Target, DUF559 domain-containing protein from Sphingomonadales: MPRDLSKARELRDNLSLPEGLLWRLLKGSPDGVHFRSQHPIGDYVLDFYCAKAKVAFEIDGIAHDMGDRPERDAARDAWLKGLGIEVVRIPATDVLKSPEDVAESIVRYCKR
Starting nanobody, numbered sequentially along the chain: EVQLVESGGGLVQAGGSLRLSCVASGIILEDYWMAWYRQPPGNERDWVATIFGDKTEYADSVKGRFTVSRDNAKNTLYLQMNSLEPEDTATYYCWDYDNRIWGQGTLVTVSS

A model of the two together, with the target as the first chain:
Amino acid sequence: MPRDLSKARELRDNLSLPEGLLWRLLKGSPDGVHFRSQHPIGDYVLDFYCAKAKVAFEIDGIAHDMGDRPERDAARDAWLKGLGIEVVRIPATDVLKSPEDVAESIVRYCKR
Amino acid sequence: EVQLVESGGGLVQAGGSLRLSCVASGIILEDYWMAWYRQPPGNERDWVATIFGDKTEYADSVKGRFTVSRDNAKNTLYLQMNSLEPEDTATYYCWDYDNRIWGQGTLVTVSS
């Protein structure tokens, strides 16, 4: 398929490198599993969210302010757990090394 | 058809510098997630750096010493390697995440 330059530019502007790399694989609903990127919920925004499985996937580790993740968000995770939403954290380096392997693992996790 | 051709490898003394090139055809590099990997003798390929648009990320082992860049007019990806160490000895590969294509690799040997 021809590559849409305006879509590639939007990914550059709105997502980190590992987030953009992974979203390209998840947005096509692999194996029929649908994901939302930058999903708003309550006062939070989830990196990727699968509503059917109620699992959020959060990309960790490369952000320049990585040492100040607020409390590793124990309060946020507890609040999400109260809604039945599980949070799974994924090292950014795993995505950069093999986004296909990460996407496959995410999809398999959502299908249980 | 997409092709990636690495060059610029060679023998260099520790503390030296070297610039690798990856000339691409069949794609416009600016629009693609691209990476440098390296395979030390007898070891697995390791991720070195990723570039998309103006965004870059580096493995911790090379941060501050290596710089990935792109010349859009020449459709060429570069890896500037400074303060080289014997542990940097490896075959270096250019990688296209979308097409899943490696170049042939270029050997870098850092002597003590």
Every structure and effect below is what a structure prediction model expects, not something measured, and real binding may differ.

Is Gly26→Ala/Trp33→Tyr deleterious to binding of the target?

Prediction: No; it is advantageous, by a large margin, and both edits are kept. Both positions are in CDR1. Residue 26 has no steady target contact before or after. Trp33 lies against the target's Leu11, Leu17, Gly20, Leu21 and Arg24; Tyr33 keeps all but Leu11, and the binder's Phe52 lets go of the target's Ala8. Contacts are lost, so they don't explain the gain, and the two edits can't be separated.

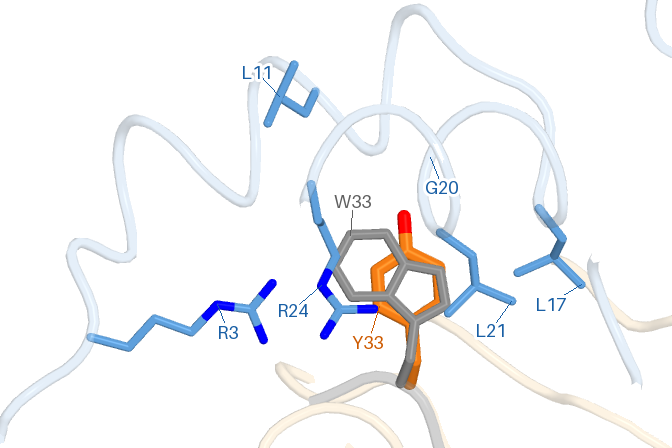
Trp33→Tyr, with the old side chain in gray, the new one in orange and target residues including Leu11, Leu17, Leu21 and Arg24 in blue. Dashes in these pictures mark polar contacts in a single prediction; some don't hold up in repeat predictions, and the text doesn't count them.

Would ordering Tyr33→Gly give me a better binder than I have now?

Prediction: No, a much worse binder, so the incumbent stays. Tyr33 in CDR1 covers the target's Leu17, Gly20, Leu21 and Arg24. With glycine there, the model no longer settles on a placement it trusts. The likely reason is that glycine has no side chain to cover those leucines.

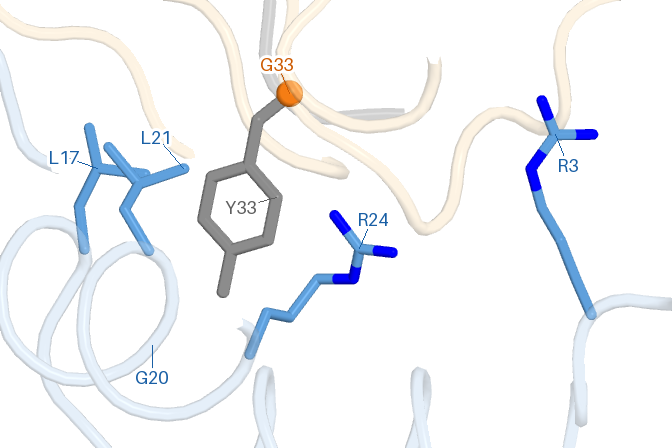
Tyr33→Gly beside the target's Leu17, Gly20, Leu21 and Arg24.

Does Tyr33→Lys/Arg100→Ser reduce the binder's affinity for the target?

Prediction: Yes, it reduces it greatly, and the incumbent stands. In the incumbent, Tyr33 (CDR1) rests on the target's leucines and Arg24, while Arg100 (CDR3) forms a salt bridge with the target's Glu100. The edited binder has no reliable pose. Lysine brings a positive charge towards Arg24, and serine gives up the charge that pairs with Glu100; either could plausibly hurt, and this step doesn't say which does.

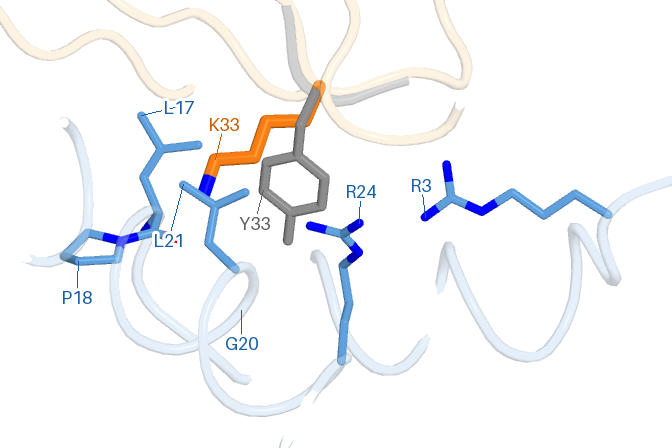
Tyr33→Lys, laid onto the earlier design's pose, near the target's Leu17, Leu21 and Arg24.

Will the target be bound less tightly after Asp31→Arg/Asp98→Glu?

Prediction: Yes, far less tightly; neither edit is kept. Asp31 (CDR1) touches the target's Leu5 and forms a salt bridge with its Arg9. Asp98 (CDR3) forms salt bridges with the target's Arg3 and Arg24. After the edits the model is unsure where the binder sits. Arg31 would set positive against positive at Arg9, a probable cost, while Glu98 keeps its charge on a longer side chain. Their shares can't be told apart.

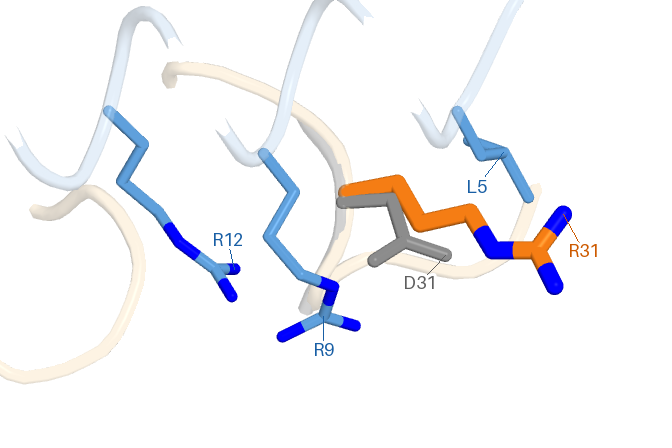
Asp31→Arg, laid onto the earlier design's pose, near the target's Leu5, Arg9 and Arg12.

Is Thr50→Tyr/Tyr97→Lys deleterious to binding of the target?

Prediction: Yes, strongly deleterious, and the incumbent is unchanged. Thr50 (CDR2) touches the target's Leu17 and Leu96. Tyr97 (CDR3) rests on Leu21 and Pro99 of the target and hydrogen-bonds to the backbone of its Leu96. The edited pair yields no dependable pose. Lysine probably suits position 97 poorly, since it brings a charge to a spot lined by nonpolar side chains, but the much bulkier Tyr50 may share the blame.

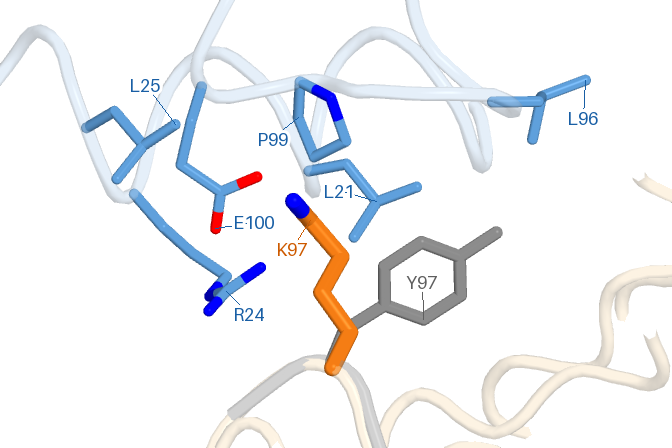
Tyr97→Lys, laid onto the earlier design's pose, near the target's Leu21, Leu96, Pro99 and Glu100.

Would ordering Phe52→Tyr/Gly53→Leu give me a better binder than I have now?

Prediction: No, a worse binder, so the incumbent holds. Both residues are in CDR2. Phe52 sits on the target's Arg12 and Leu17; Tyr52 sits on Ala8 and Leu17 instead. Gly53 only grazes Arg12, whereas Leu53 rests on both Ala8 and Arg12. The edited loop touches at least as much of the target as before, so the contacts don't explain the decline.

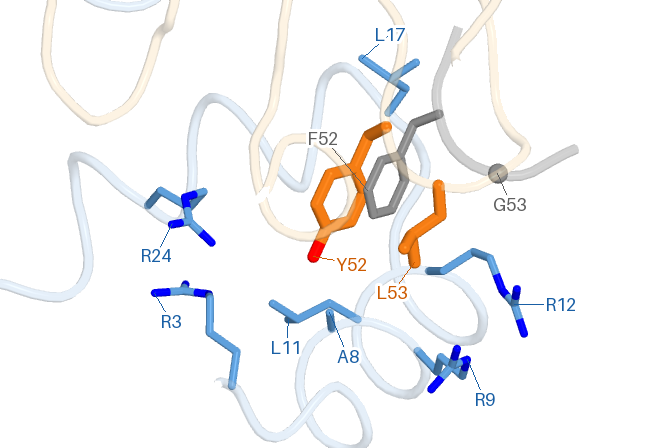
Phe52→Tyr and Gly53→Leu near the target's Ala8, Arg12 and Leu17.

Does Tyr33→Glu reduce the binder's affinity for the target?

Prediction: Yes, it reduces it greatly, and Tyr33 stays. This CDR1 side chain faces the target's Leu17, Gly20, Leu21 and Arg24, and with glutamate the model finds no pose it can stand behind. Arg24 might seem a welcome partner for a negative charge, but the leucines around it are not. As with glycine and lysine here, the aromatic ring is gone, which is the likely common fault.

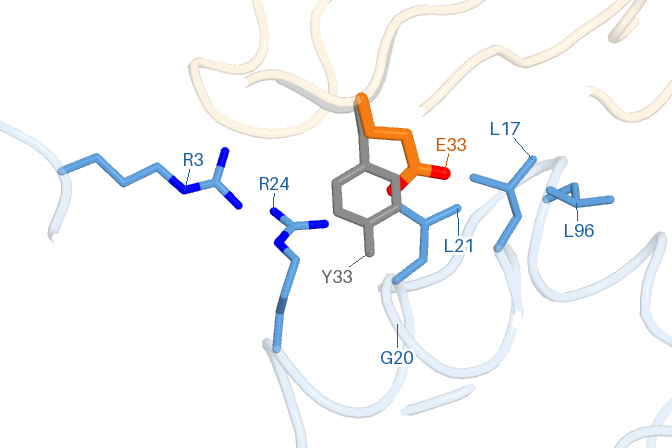
Tyr33→Glu, laid onto the earlier design's pose, near the target's Leu17, Leu21, Arg24 and Leu96.

Will the target be bound less tightly after Gly53→Glu/Arg100→Tyr?

Prediction: Yes, less tightly; the incumbent remains. In CDR2, Gly53 just brushes the target's Arg12, and Glu53 makes no steady contact. In CDR3, Arg100 has a salt bridge with the target's Glu100, which Tyr100 replaces with a hydrogen bond and packing against the same residue. The binder's Glu57 also trades the target's Leu96 for Ile62. Losing the charge pair at Glu100 may explain part of the drop, but the edits are not isolated.

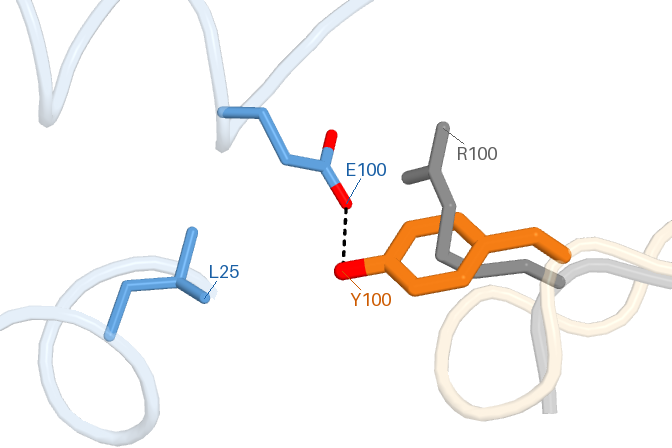
Arg100→Tyr near the target's Leu25 and Glu100.

Is Glu57→Ile deleterious to binding of the target?

Prediction: Yes, strongly deleterious, and Glu57 is retained. This CDR2 residue lies against the target's Leu17 and Leu96. Nonpolar isoleucine should be at ease beside two leucines, yet the model loses confidence in the whole pose. The contacts don't explain that; what the edit plainly removes is a negative charge.

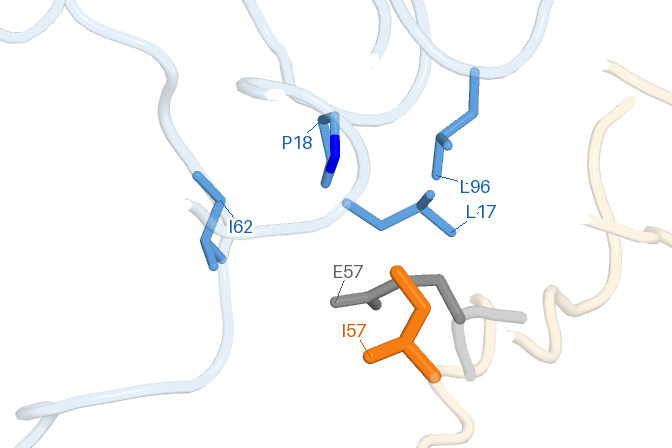
Glu57→Ile near the target's Leu17, Ile62 and Leu96.

Would ordering Ile28→Gln/Phe52→Gly give me a better binder than I have now?

Prediction: Yes, a better binder, and both edits join the incumbent. Residue 28, in CDR1, has no steady target contact with either side chain. In CDR2, Phe52 rests on the target's Arg12 and Leu17, while Gly52 merely skims Leu17. The contacts shrink, so they don't explain the improvement, and nothing here shows which edit brings it.

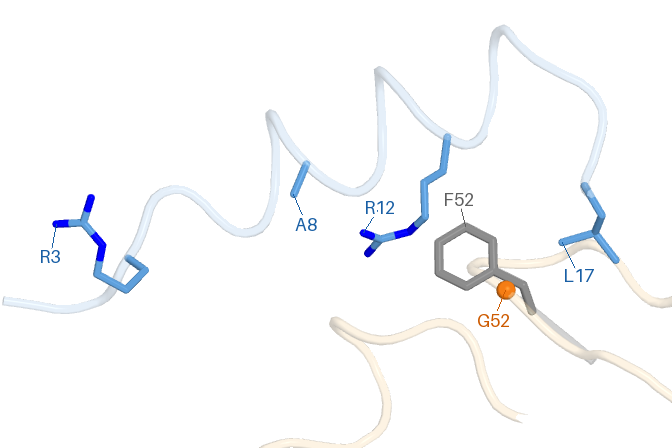
Phe52→Gly near the target's Arg3, Ala8, Arg12 and Leu17.

Does Glu30→Asp reduce the binder's affinity for the target?

Prediction: Yes, it reduces it, and Glu30 stays. This CDR1 residue has no steady contact with the target in either form, so the contacts are silent on the cause. Aspartate keeps the negative charge but is shorter, and that lost reach is the only obvious difference.

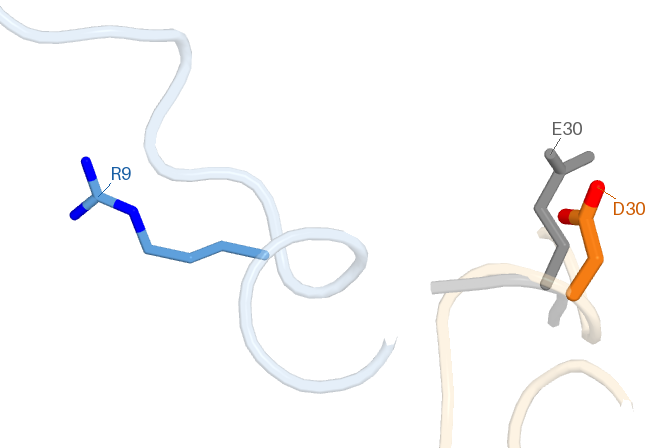
Glu30→Asp near the target's Arg9.

Will the target be bound less tightly after Asp54→Trp/Asp98→Asn?

Prediction: Yes, far less tightly, so neither edit is adopted. Asp54, in CDR2, makes no steady target contact, while Asp98, in CDR3, forms a salt bridge with the target's Arg24. The edited binder can't be placed with confidence. Asn98 is neutral and can't keep that salt bridge, a likely cost, though the large Trp54 may do harm as well.

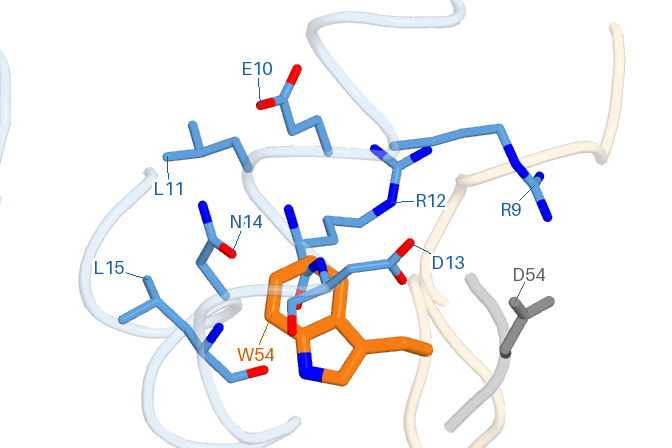
Asp54→Trp, laid onto the earlier design's pose, near the target's Arg9, Leu11, Arg12 and Asp13.

Is Tyr97→Leu deleterious to binding of the target?

Prediction: No; it is advantageous, and Leu97 enters the incumbent. In CDR3, Tyr97 rests on the target's Leu21 and Pro99 and hydrogen-bonds to the backbone of Leu96. Leu97 gives up that bond but packs against Leu21, Arg24, Leu25 and Pro99. Nearby, the binder's Thr50 moves from Leu96 to Leu21, and its Trp95 gains Pro99. A nonpolar side chain probably suits this largely nonpolar patch, and as the only edit, it earns the credit.

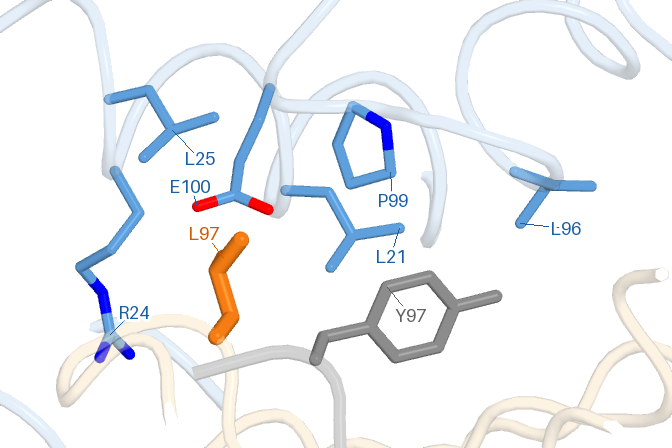
Tyr97→Leu near the target's Leu21, Arg24, Leu25, Leu96 and Pro99.

Would ordering Thr56→Ser/Tyr58→Leu give me a better binder than I have now?

Prediction: No, an equivalent binder, and the incumbent is left as it is. Both residues are in CDR2. Thr56 just grazes the target's Leu17, and so does Ser56. Residue 58 has no steady contact as tyrosine or as leucine. With so little at stake at the interface, a flat result is unsurprising.

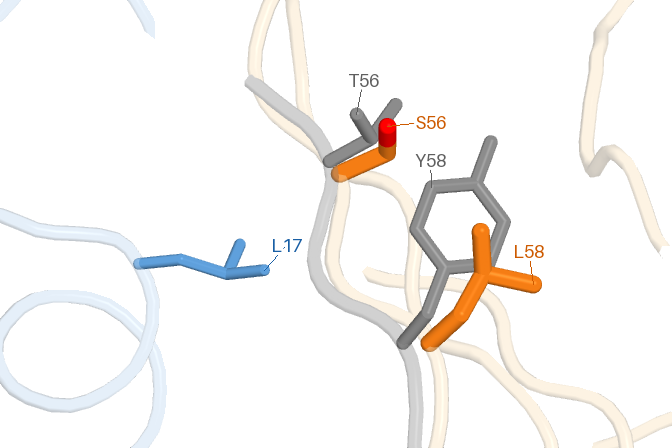
Thr56→Ser and Tyr58→Leu near the target's Leu17.

Does Tyr33→Phe/Ile51→Val reduce the binder's affinity for the target?

Prediction: Yes, it reduces it, and both edits are dropped. Tyr33 (CDR1) now covers the target's Leu11, Leu17, Gly20, Leu21 and Arg24. Phe33 loses Leu11 and Arg24 and picks up Ala8. Residue 51 (CDR2) only brushes Leu17 either way. Elsewhere, the binder's Asp31 gains a salt bridge with the target's Arg9, but Gln28 loses its hold on Met1 and Glu30 its contact with Arg3. Phenylalanine keeps the ring but lacks the polar hydroxyl, which may matter here; the second edit leaves that open.

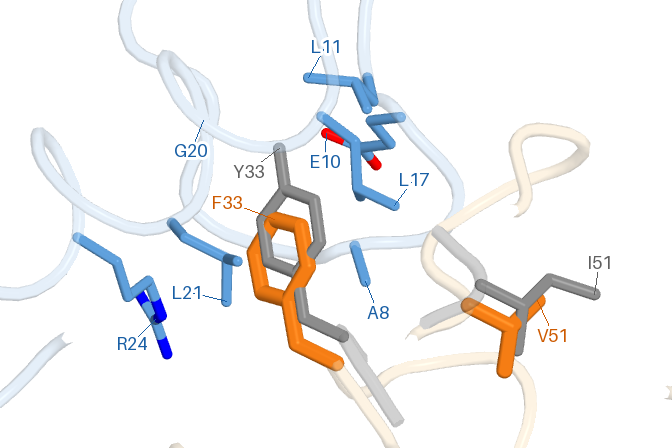
Tyr33→Phe and Ile51→Val near the target's Ala8, Leu11, Leu17, Leu21 and Arg24.

Will the target be bound less tightly after Tyr32→Phe/Gly52→Ser?

Prediction: Yes, less tightly, and the incumbent stays. In CDR1, Tyr32 rests on the target's Lys7, and Phe32 on Leu5. In CDR2, Gly52 skims Leu11 and Leu17, while Ser52 sits on Arg12. The whole pose shifts: the binder's Glu30 and Asp31 gain salt bridges with the target's Arg9 and Arg12, while Gln28 loses Met1 and Arg3. With gains and losses mixed, the contacts don't single out a cause.

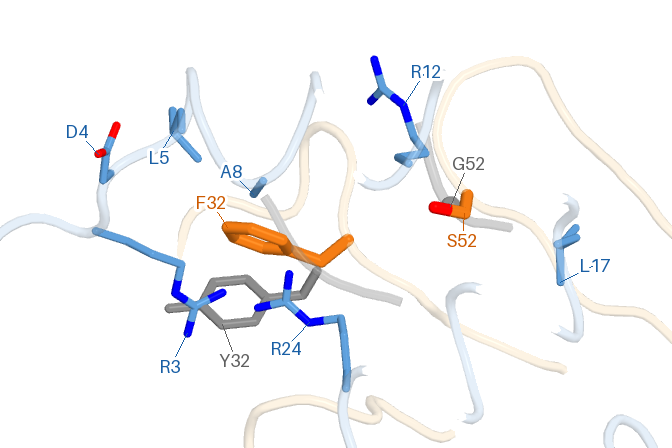
Tyr32→Phe and Gly52→Ser near the target's Leu5, Ala8, Arg12 and Leu17.

Is Glu57→Arg deleterious to binding of the target?

Prediction: Yes, strongly deleterious; Glu57 stays. From CDR2 it touches the target's Leu17 and Leu96, and with arginine no trustworthy pose remains. Arginine reverses the charge, and uncharged isoleucine also fails here, so the negative charge itself may be what counts, although the contacts show no charged partner for it.

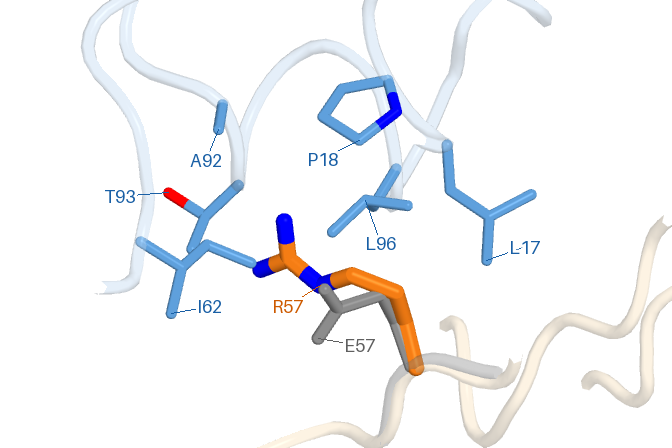
Glu57→Arg, laid onto the earlier design's pose, near the target's Leu17, Ile62 and Leu96.

Would ordering Tyr33→Arg/Leu97→Tyr give me a better binder than I have now?

Prediction: No, a much worse binder, and the incumbent stands. Tyr33 (CDR1) covers the target's Leu11, Leu17, Gly20, Leu21 and Arg24; Leu97 (CDR3) covers Leu21, Arg24, Leu25 and Pro99. The edited binder has no credible pose. Tyr97 was part of earlier incumbents that did have one, so Arg33, with its positive charge near Arg24, is the likelier culprit, though the step doesn't prove it.

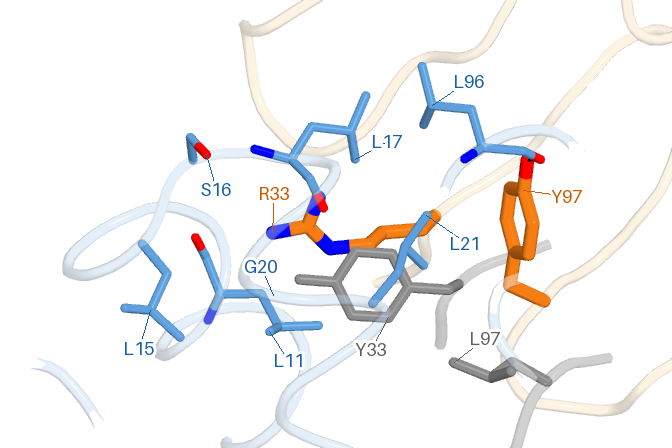
Tyr33→Arg and Leu97→Tyr near the target's Leu11, Leu17, Leu21 and Leu96.

The best design overall is the incumbent formed when Leu97 came in. It carries Ala26, Gln28, Tyr33, Gly52 and Leu97, and is predicted to be far better than the start: EVQLVESGGGLVQAGGSLRLSCVASAIQLEDYYMAWYRQPPGNERDWVATIGGDKTEYADSVKGRFTVSRDNAKNTLYLQMNSLEPEDTATYYCWDLDNRIWGQGTLVTVSS

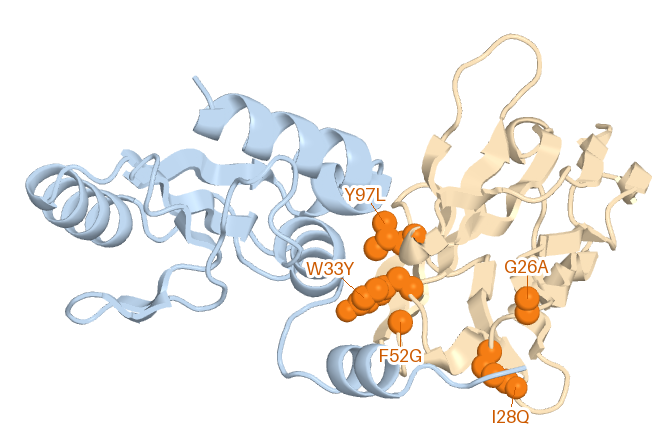
The whole final complex, target in pale blue and binder in pale orange, with the side chains that differ from the start as orange spheres.

What does this target want from a binder? The predictions favor an aromatic, slightly polar side chain at position 33, over the target's Leu11, Leu17, Leu21 and Arg24. Tyrosine does best there, though it arrived together with Ala26; glycine and glutamate fail on their own, lysine and arginine fail in pairs, and phenylalanine is worse in a pair. Position 97 favors leucine against Leu21, Leu25 and Pro99.

Around these sit charged side chains. Asp31 and Asp98 face arginines of the target and look worth keeping, as does Arg100 opposite Glu100, though their replacements were only tried alongside other edits. Glu57 is the clearest one to keep, since both replacements fail alone, even though it lies against Leu17 and Leu96 and its contacts don't say why. Glu30 is better than aspartate.

In CDR2, the predictions lean towards glycine at 52 and 53, where larger side chains bring no predicted benefit, again with paired edits clouding the cause. Positions 56 and 58 tolerate a conservative change. What to avoid above all is a charge at position 33 or the loss of the negative charge at 57, and it is wise not to count contacts alone: two of the improvements came with fewer of them.